# An antibody Fv against a DUF2188 domain-containing protein

A leucine on one of the target's loops sat where the two antibody chains met, touched by heavy-chain aromatic rings and a light-chain serine. The target was a DUF2188 domain-containing protein from Bacteria candidate phyla. All structures and binding effects here were predicted by computation, and none is an experimental result.

Target sequence: MKPLETEYKGWTIRVITRSTGRAWSALVEAWPPGKSGDKNAELVPYNTTSQNEKAAQEAGRMAAVRFIDAKTAGDEKPAKK

Starting Fv: VH: EVQLVQSGAELKKPGESLKISCKASGYSDDGFFIVWVRQMPGEGLEWMGSIHPLFEYTRYSLSFEGRVTFSVDKSTTTAYLQWSSLKVSDSAIYYCARLKIIDDKFQTLEPWGQGTLVTVSS VL: DIVMTQSPSSLSASVGDRVTITCRASQSIGNYLNWYQQKPGKAPKVLIYAADERPSGIPSRFSGSGSGSHFTLTISSLQPEDFATYYCQELIYSNRITFGQGTKVEIK

Predicted structure:
Amino acid sequence: MKPLETEYKGWTIRVITRSTGRAWSALVEAWPPGKSGDKNAELVPYNTTSQNEKAAQEAGRMAAVRFIDAKTAGDEKPAKK
Amino acid sequence: EVQLVQSGAELKKPGESLKISCKASGYSDDGFFIVWVRQMPGEGLEWMGSIHPLFEYTRYSLSFEGRVTFSVDKSTTTAYLQWSSLKVSDSAIYYCARLKIIDDKFQTLEPWGQGTLVTVSS
Amino acid sequence: DIVMTQSPSSLSASVGDRVTITCRASQSIGNYLNWYQQKPGKAPKVLIYAADERPSGIPSRFSGSGSGSHFTLTISSLQPEDFATYYCQELIYSNRITFGQGTKVEIK
């Protein structure tokens, strides 16, 4: 199983998938621009399962996109609704 | 619901090895990080590190890297904390906790195991 | 890298008092700040997450406020069961967790 590795807004995204037996889960890492290595990885909050590996991988990628958008918006706590 | 049950109290001598356990019970398809926390007598909470049972992904705090080992048994959903050679200064209560994700953004430690008292004395 | 400093380290108060505990982070952590309660001989329990969010089951007398580097936990009317130690905890970097040193609340 190969991790997805991609880029978004200069951040590096890595999505690792594993079967839970009945579903699929993902571990999602993101590196700020210019950072690398395990100690510089930020873990993207993600604990949703998906029915297949491709779906888990895409859900993980989208979680990273949302995480990066929140980090790059300049305000760490947007107004709550 | 998820519960964390830790192994019983330990009375050990300096130089002995020890492996204590944290078993997750209750159904969970989504996996989660298990966090280890030390509390020395009369002291506050110290994060030791984290492990994800499904991915076997580990992170150690700088204070504990090289001093302890985390491991898992995925088949039993059990995390382990291990010392190769105990010191008197390892006497403490050791907690495990689930790193719970809320709204795909916030993270809390909930639930906690009941704690394992480790006493190291000659 | 982040140091979390609580004040006071301990306090004594009477039932019914308003109690305020502060937590300062050595750098901005946004609202990625939790509060935990630990009663003697028990594991900690989450009281507040995201600086000001109260989980289901937590009494409304507990409230949190603040953002950035300065945070408060308030108990509006102290009850006998609130005798405990309170910890703030940051989690802005999910590969690192830091607790404050704790605030022990004693009932007079």

Residues are numbered sequentially along each chain, which makes that leucine target L43. Each round began from the parent, the best design up to that point.

## The heavy chain on the target's strands

Round 1 combined heavy-chain F33S and R59E, and predicted affinity was far lower. F33 had rested against target L27 and L43, while R59 had formed a salt bridge with target E29 and a hydrogen bond to the D38 backbone. The variant could not be placed reliably, but losing a hydrophobic ring and putting an acid near E29 were both plausible costs.

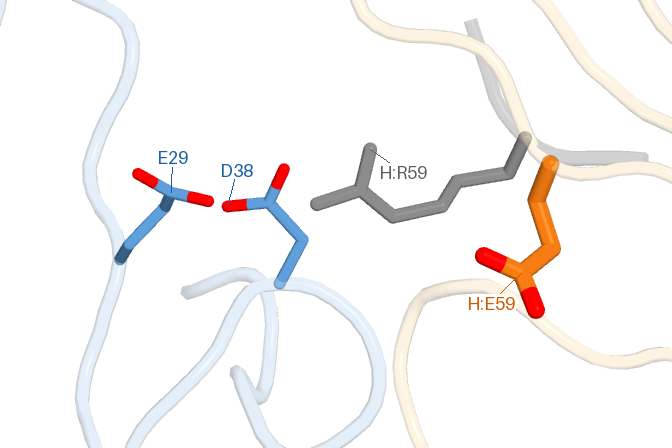
Heavy-chain R59E laid onto the parent's pose, with the old side chain gray, the new one orange and target E29 and D38 blue. These views use one predicted model apiece and draw its polar contacts as dashes; some don't hold up in repeat predictions, and the text doesn't count them.

In round 2, heavy-chain F55A and K105W were predicted to diminish binding sharply. F55 had spanned target I16 to R18 and S25 to L27, whereas K105 had only grazed the target. The variant's pose was uncertain, though alanine could hardly have covered the same stretch of strand.

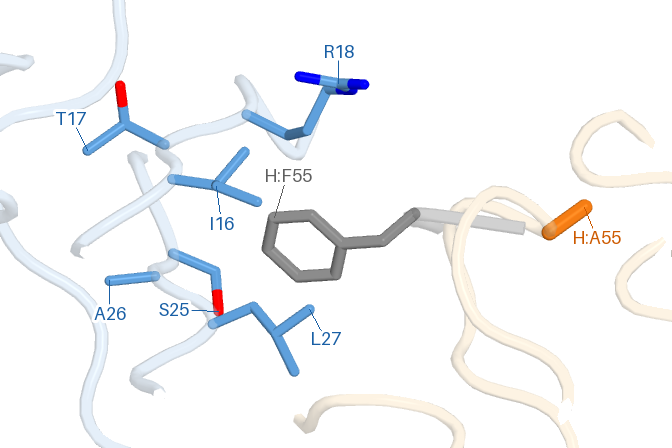
Heavy-chain F55A laid onto the parent's pose, beside target I16 to R18 and S25 to L27.

## CDR-L3 and the heavy-chain loops

Round 3 brought heavy-chain G31N and light-chain N95R, which were predicted to boost binding and were carried forward. Where glycine had brushed target N47, N31 lay against it and hydrogen-bonded to S25. The longer R95 exchanged a backbone hydrogen bond at target A41 for one at K39 and contacted N40. Heavy-chain L54 also gained a backbone hydrogen bond to target R18. Either substitution could have supplied the benefit.

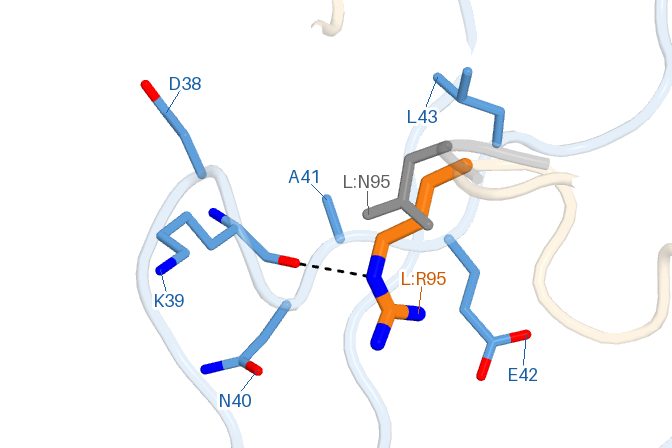
Light-chain N95R beside target D38 to L43.

With heavy-chain F55L and light-chain Y93S, the round 4 variant was predicted to bind much worse. Leucine still met target R18, A26 and L27 but no longer reached I16 or T17, and serine gave up most of the tyrosine's contact with target E42. The pose shifted, and heavy-chain F33 came off target L27. Hydrophobicity alone may not have replaced the broad ring at 55.

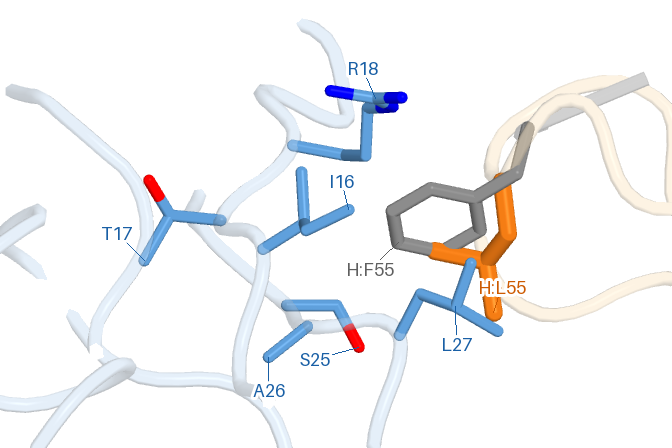
Heavy-chain F55L against target I16 to R18 and S25 to L27.

## Around the target's N47 and K71

Round 5 introduced heavy-chain F32H and light-chain G30K; predicted affinity was higher, and this became the parent. Neither old residue had made a lasting contact. H32 now hydrogen-bonded to target N47, while K30 bonded to the target's K71 backbone and formed a salt bridge with D75. Histidine offered polar atoms that phenylalanine lacks, and lysine probably suited the exposed carbonyls at the end of the helix.

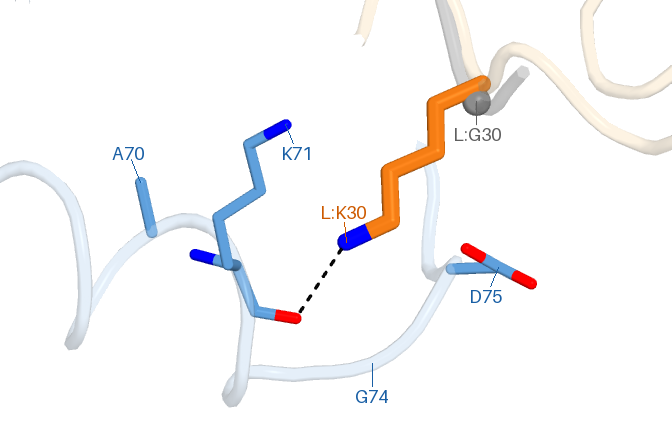
Light-chain G30K with target A70, K71, G74 and D75.

Heavy-chain D30I and K105Y, in round 6, left predicted affinity about the same. Position 30 remained without a steady partner. The tyrosine settled against target R66, A70 and P78, but the extra contact brought no net advantage, and the parent stayed.

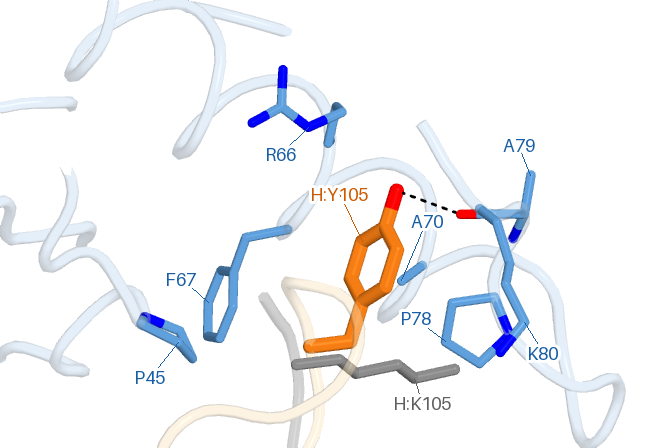
Heavy-chain K105Y near target P45, R66, A70 and P78.

## Around the target's L43 and the neighboring strands

Round 7 tried light-chain Y32F and S94G, which were expected neither to help nor to hurt and were not kept. Y32 had only skimmed target K71. Glycine removed the serine's hydrogen bond to the target's L43 backbone, but the main chain of light-chain Y93 bonded there instead, perhaps compensating.

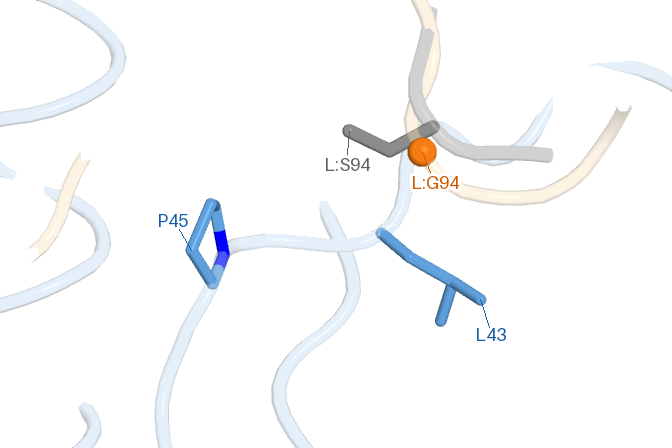
Light-chain S94G beside target L43 and P45.

Round 8 paired heavy-chain L54F with Y57W, and predicted affinity was much lower. F54 kept the leucine's contacts with target R18 and T20. W57 still touched target L27 and hydrogen-bonded to E29, but no longer packed against E29 or L43. Nearby, heavy-chain F55 lost target T17 and its backbone bond to R18, and heavy-chain R59 lost its salt bridge. The larger rings may have crowded CDR-H2 out of its fit.

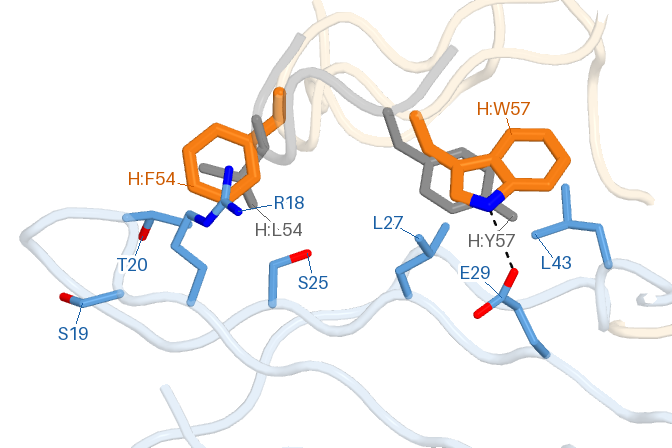
Heavy-chain L54F and Y57W with target R18, T20, L27, E29 and L43.

Heavy-chain Q107T with light-chain S94G made little difference to predicted binding in round 9, so the parent stood. The shorter threonine fell away from target P45, and glycine again gave up the bond to L43. Neither contact seemed essential, although light-chain R95 may have compensated by reaching target E42.

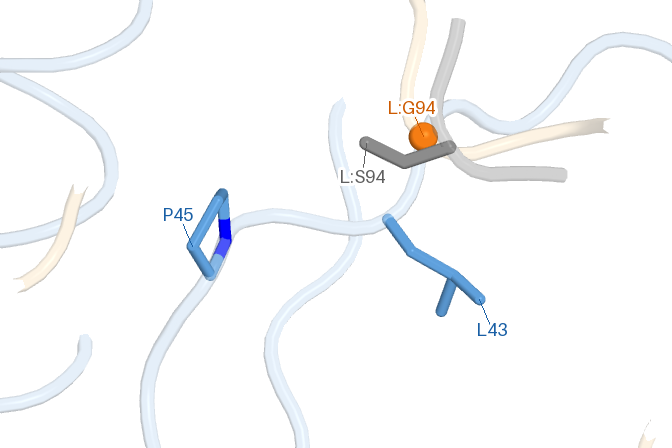
Light-chain S94G with target L43 and P45.

In round 10, light-chain I92F and Y93E were expected to help, and both entered the parent. F92 kept the backbone hydrogen bond to target K71 and added packing against that lysine, whose long aliphatic stem can suit a ring. E93 traded packing on target E42 for an apparently unfavorable approach of like charges. Elsewhere, light-chain D52 gained a salt bridge to target K77 and light-chain S94 a main-chain bond to L43, while heavy-chain R59 lost its bridge to E29. The gains presumably outweighed the costs, but the glutamate's own effect was unresolved.

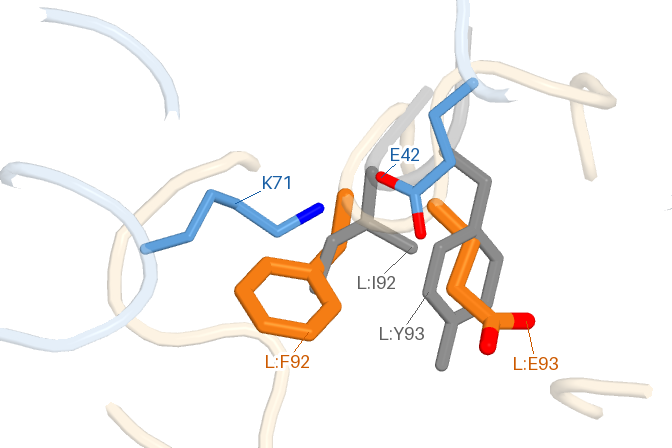
Light-chain I92F and Y93E with target K71 and E42.

Round 11 made heavy-chain L54T and light-chain E93R, a pair predicted to diminish binding greatly. Threonine held on to target R18 but lost T20. Arginine removed the repulsion at target E42, yet the main-chain bond from light-chain S94 to L43 disappeared, as did a salt bridge from heavy-chain E65 to target K39. Reduced hydrophobic cover or a rearranged CDR-L3 could have been responsible.

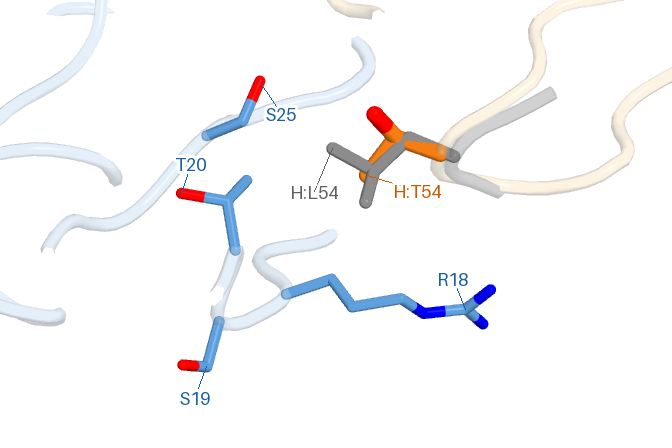
Heavy-chain L54T beside target R18, S19, T20 and S25.

## The target's tail and the periphery of the site

Predicted affinity hardly moved with heavy-chain F106Y and light-chain D52G in round 12, and neither was retained. The tyrosine made only a glancing contact with target E76, while glycine abolished the salt bridge to K77. That bridge apparently contributed little, as is common for charge pairs exposed to water.

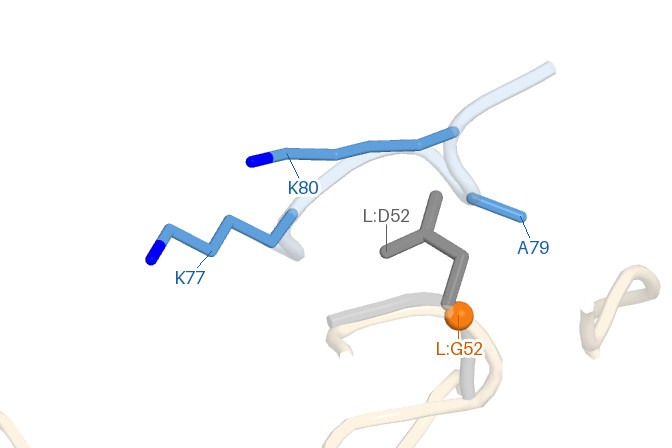
Light-chain D52G near target K77, A79 and K80.

The round 13 variant, heavy-chain Y57H with light-chain N31A, was predicted to bind about as well as the parent, which stayed. Histidine kept target L27 but lost E29 and L43. Meanwhile, A31 made a main-chain hydrogen bond with target E76 and leaned on K77, and heavy-chain R59 recovered its bridge to E29. Gains and losses may have cancelled.

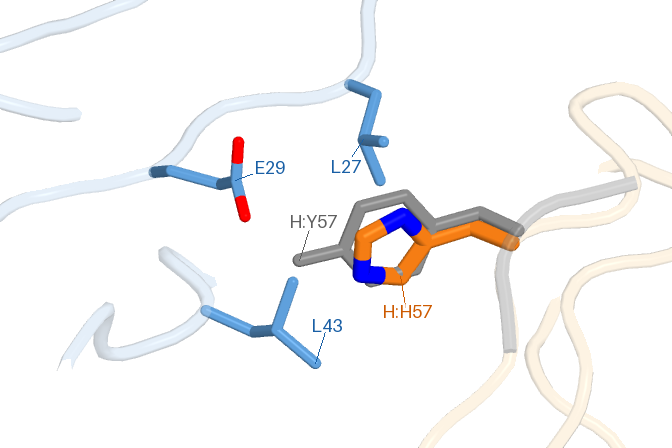
Heavy-chain Y57H with target L27, E29 and L43.

## The target's loop from A41 to T49

Heavy-chain F106I and light-chain R95I, in round 14, were expected to hurt. Position 106 had no persistent contact before or after. Isoleucine at 95 touched target L43 in place of N40, and light-chain S94 lost its main-chain bond to L43; the bridge to target K77 also went. A long polar side chain may have suited this spot better, though an indirect effect from 106 remained possible.

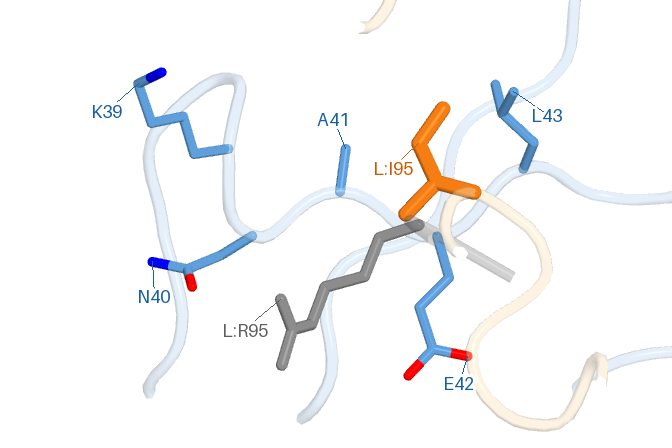
Light-chain R95I beside target K39 to L43.

Round 15 tested heavy-chain N31H and I101W, and predicted affinity was lower. Histidine touched target T20 but forfeited the asparagine's hydrogen bonds to S25 and the N47 backbone. Tryptophan met only target P45, where isoleucine had lain along P45, Y46 and N47. Both larger residues appeared to fit less closely, and the parent was unchanged.

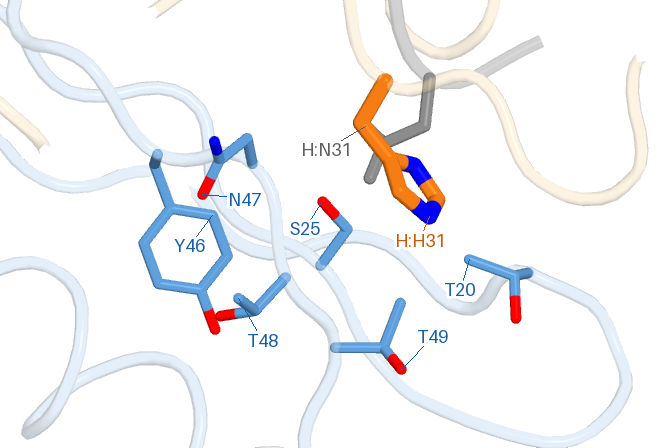
Heavy-chain N31H with target T20, S25 and Y46 to T49.

## Beside the target's R18 and A70

In round 16, heavy-chain F55E and light-chain K30W gave a variant predicted to bind far worse. Glutamate formed a salt bridge with target R18 but abandoned I16, T17, A26 and L27. Tryptophan lay against target A70, K71 and P78, without the hydrogen bonds that lysine by then made to the A70, K71 and A73 backbone. Each substitution probably sacrificed chemistry that matched its patch.

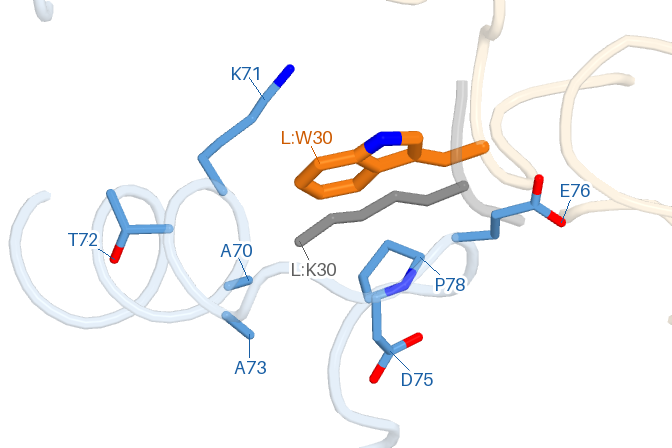
Light-chain K30W near target A70 to A73, D75 and P78.

Round 17, heavy-chain E56D with K105M, left predicted binding essentially level, and the parent was kept. Either acid at 56 only brushed target R18. Methionine added packing on target A70 and P78 while heavy-chain L54 eased off R18; as with tyrosine, more contact at 105 brought no net gain.

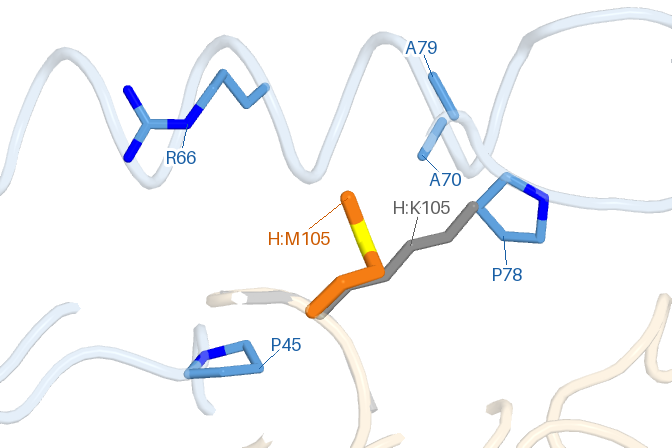
Heavy-chain K105M near target P45, R66, A70 and P78.

## The whole interface

The best design came from round 10 and was predicted to bind far better than the start, with a confidently modelled interface. It carried heavy-chain G31N and F32H and light-chain G30K, I92F, Y93E and N95R.

Final Fv: VH: EVQLVQSGAELKKPGESLKISCKASGYSDDNHFIVWVRQMPGEGLEWMGSIHPLFEYTRYSLSFEGRVTFSVDKSTTTAYLQWSSLKVSDSAIYYCARLKIIDDKFQTLEPWGQGTLVTVSS VL: DIVMTQSPSSLSASVGDRVTITCRASQSIKNYLNWYQQKPGKAPKVLIYAADERPSGIPSRFSGSGSGSHFTLTISSLQPEDFATYYCQELFESRRITFGQGTKVEIK

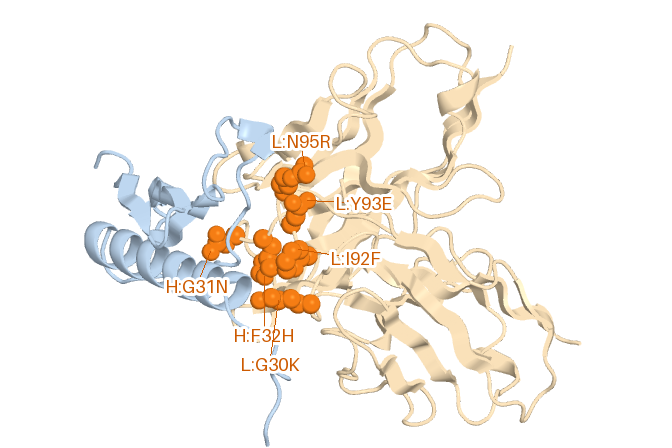
The final complex, with the target pale blue, the binder pale orange and side chains that differ from the start as orange spheres.

Because substitutions came in pairs, the preferences at single positions remained inferences. On the target's strands and L43, the predictions favored a hydrophobic heavy-chain surface of F33, L54, F55 and Y57, with R59 alongside and a compact I101 on target P45 to N47. Around that core they favored hydrogen-bonding side chains: heavy-chain N31 and H32 at target S25 and N47, and light-chain K30 at the helix end. Light-chain F92 on target K71 and R95 by N40 also belonged to favored pairs.

The predictions argued against replacing heavy-chain F55, since variants with alanine, leucine or glutamate there all fared far worse. They also disfavored pairs that enlarged snug heavy-chain residues at 54, 57 or 101, or exchanged light-chain K30 or R95 for hydrophobic ones. Added packing at heavy-chain 105 and the salt bridge from light-chain D52 seemed to matter little to predicted affinity.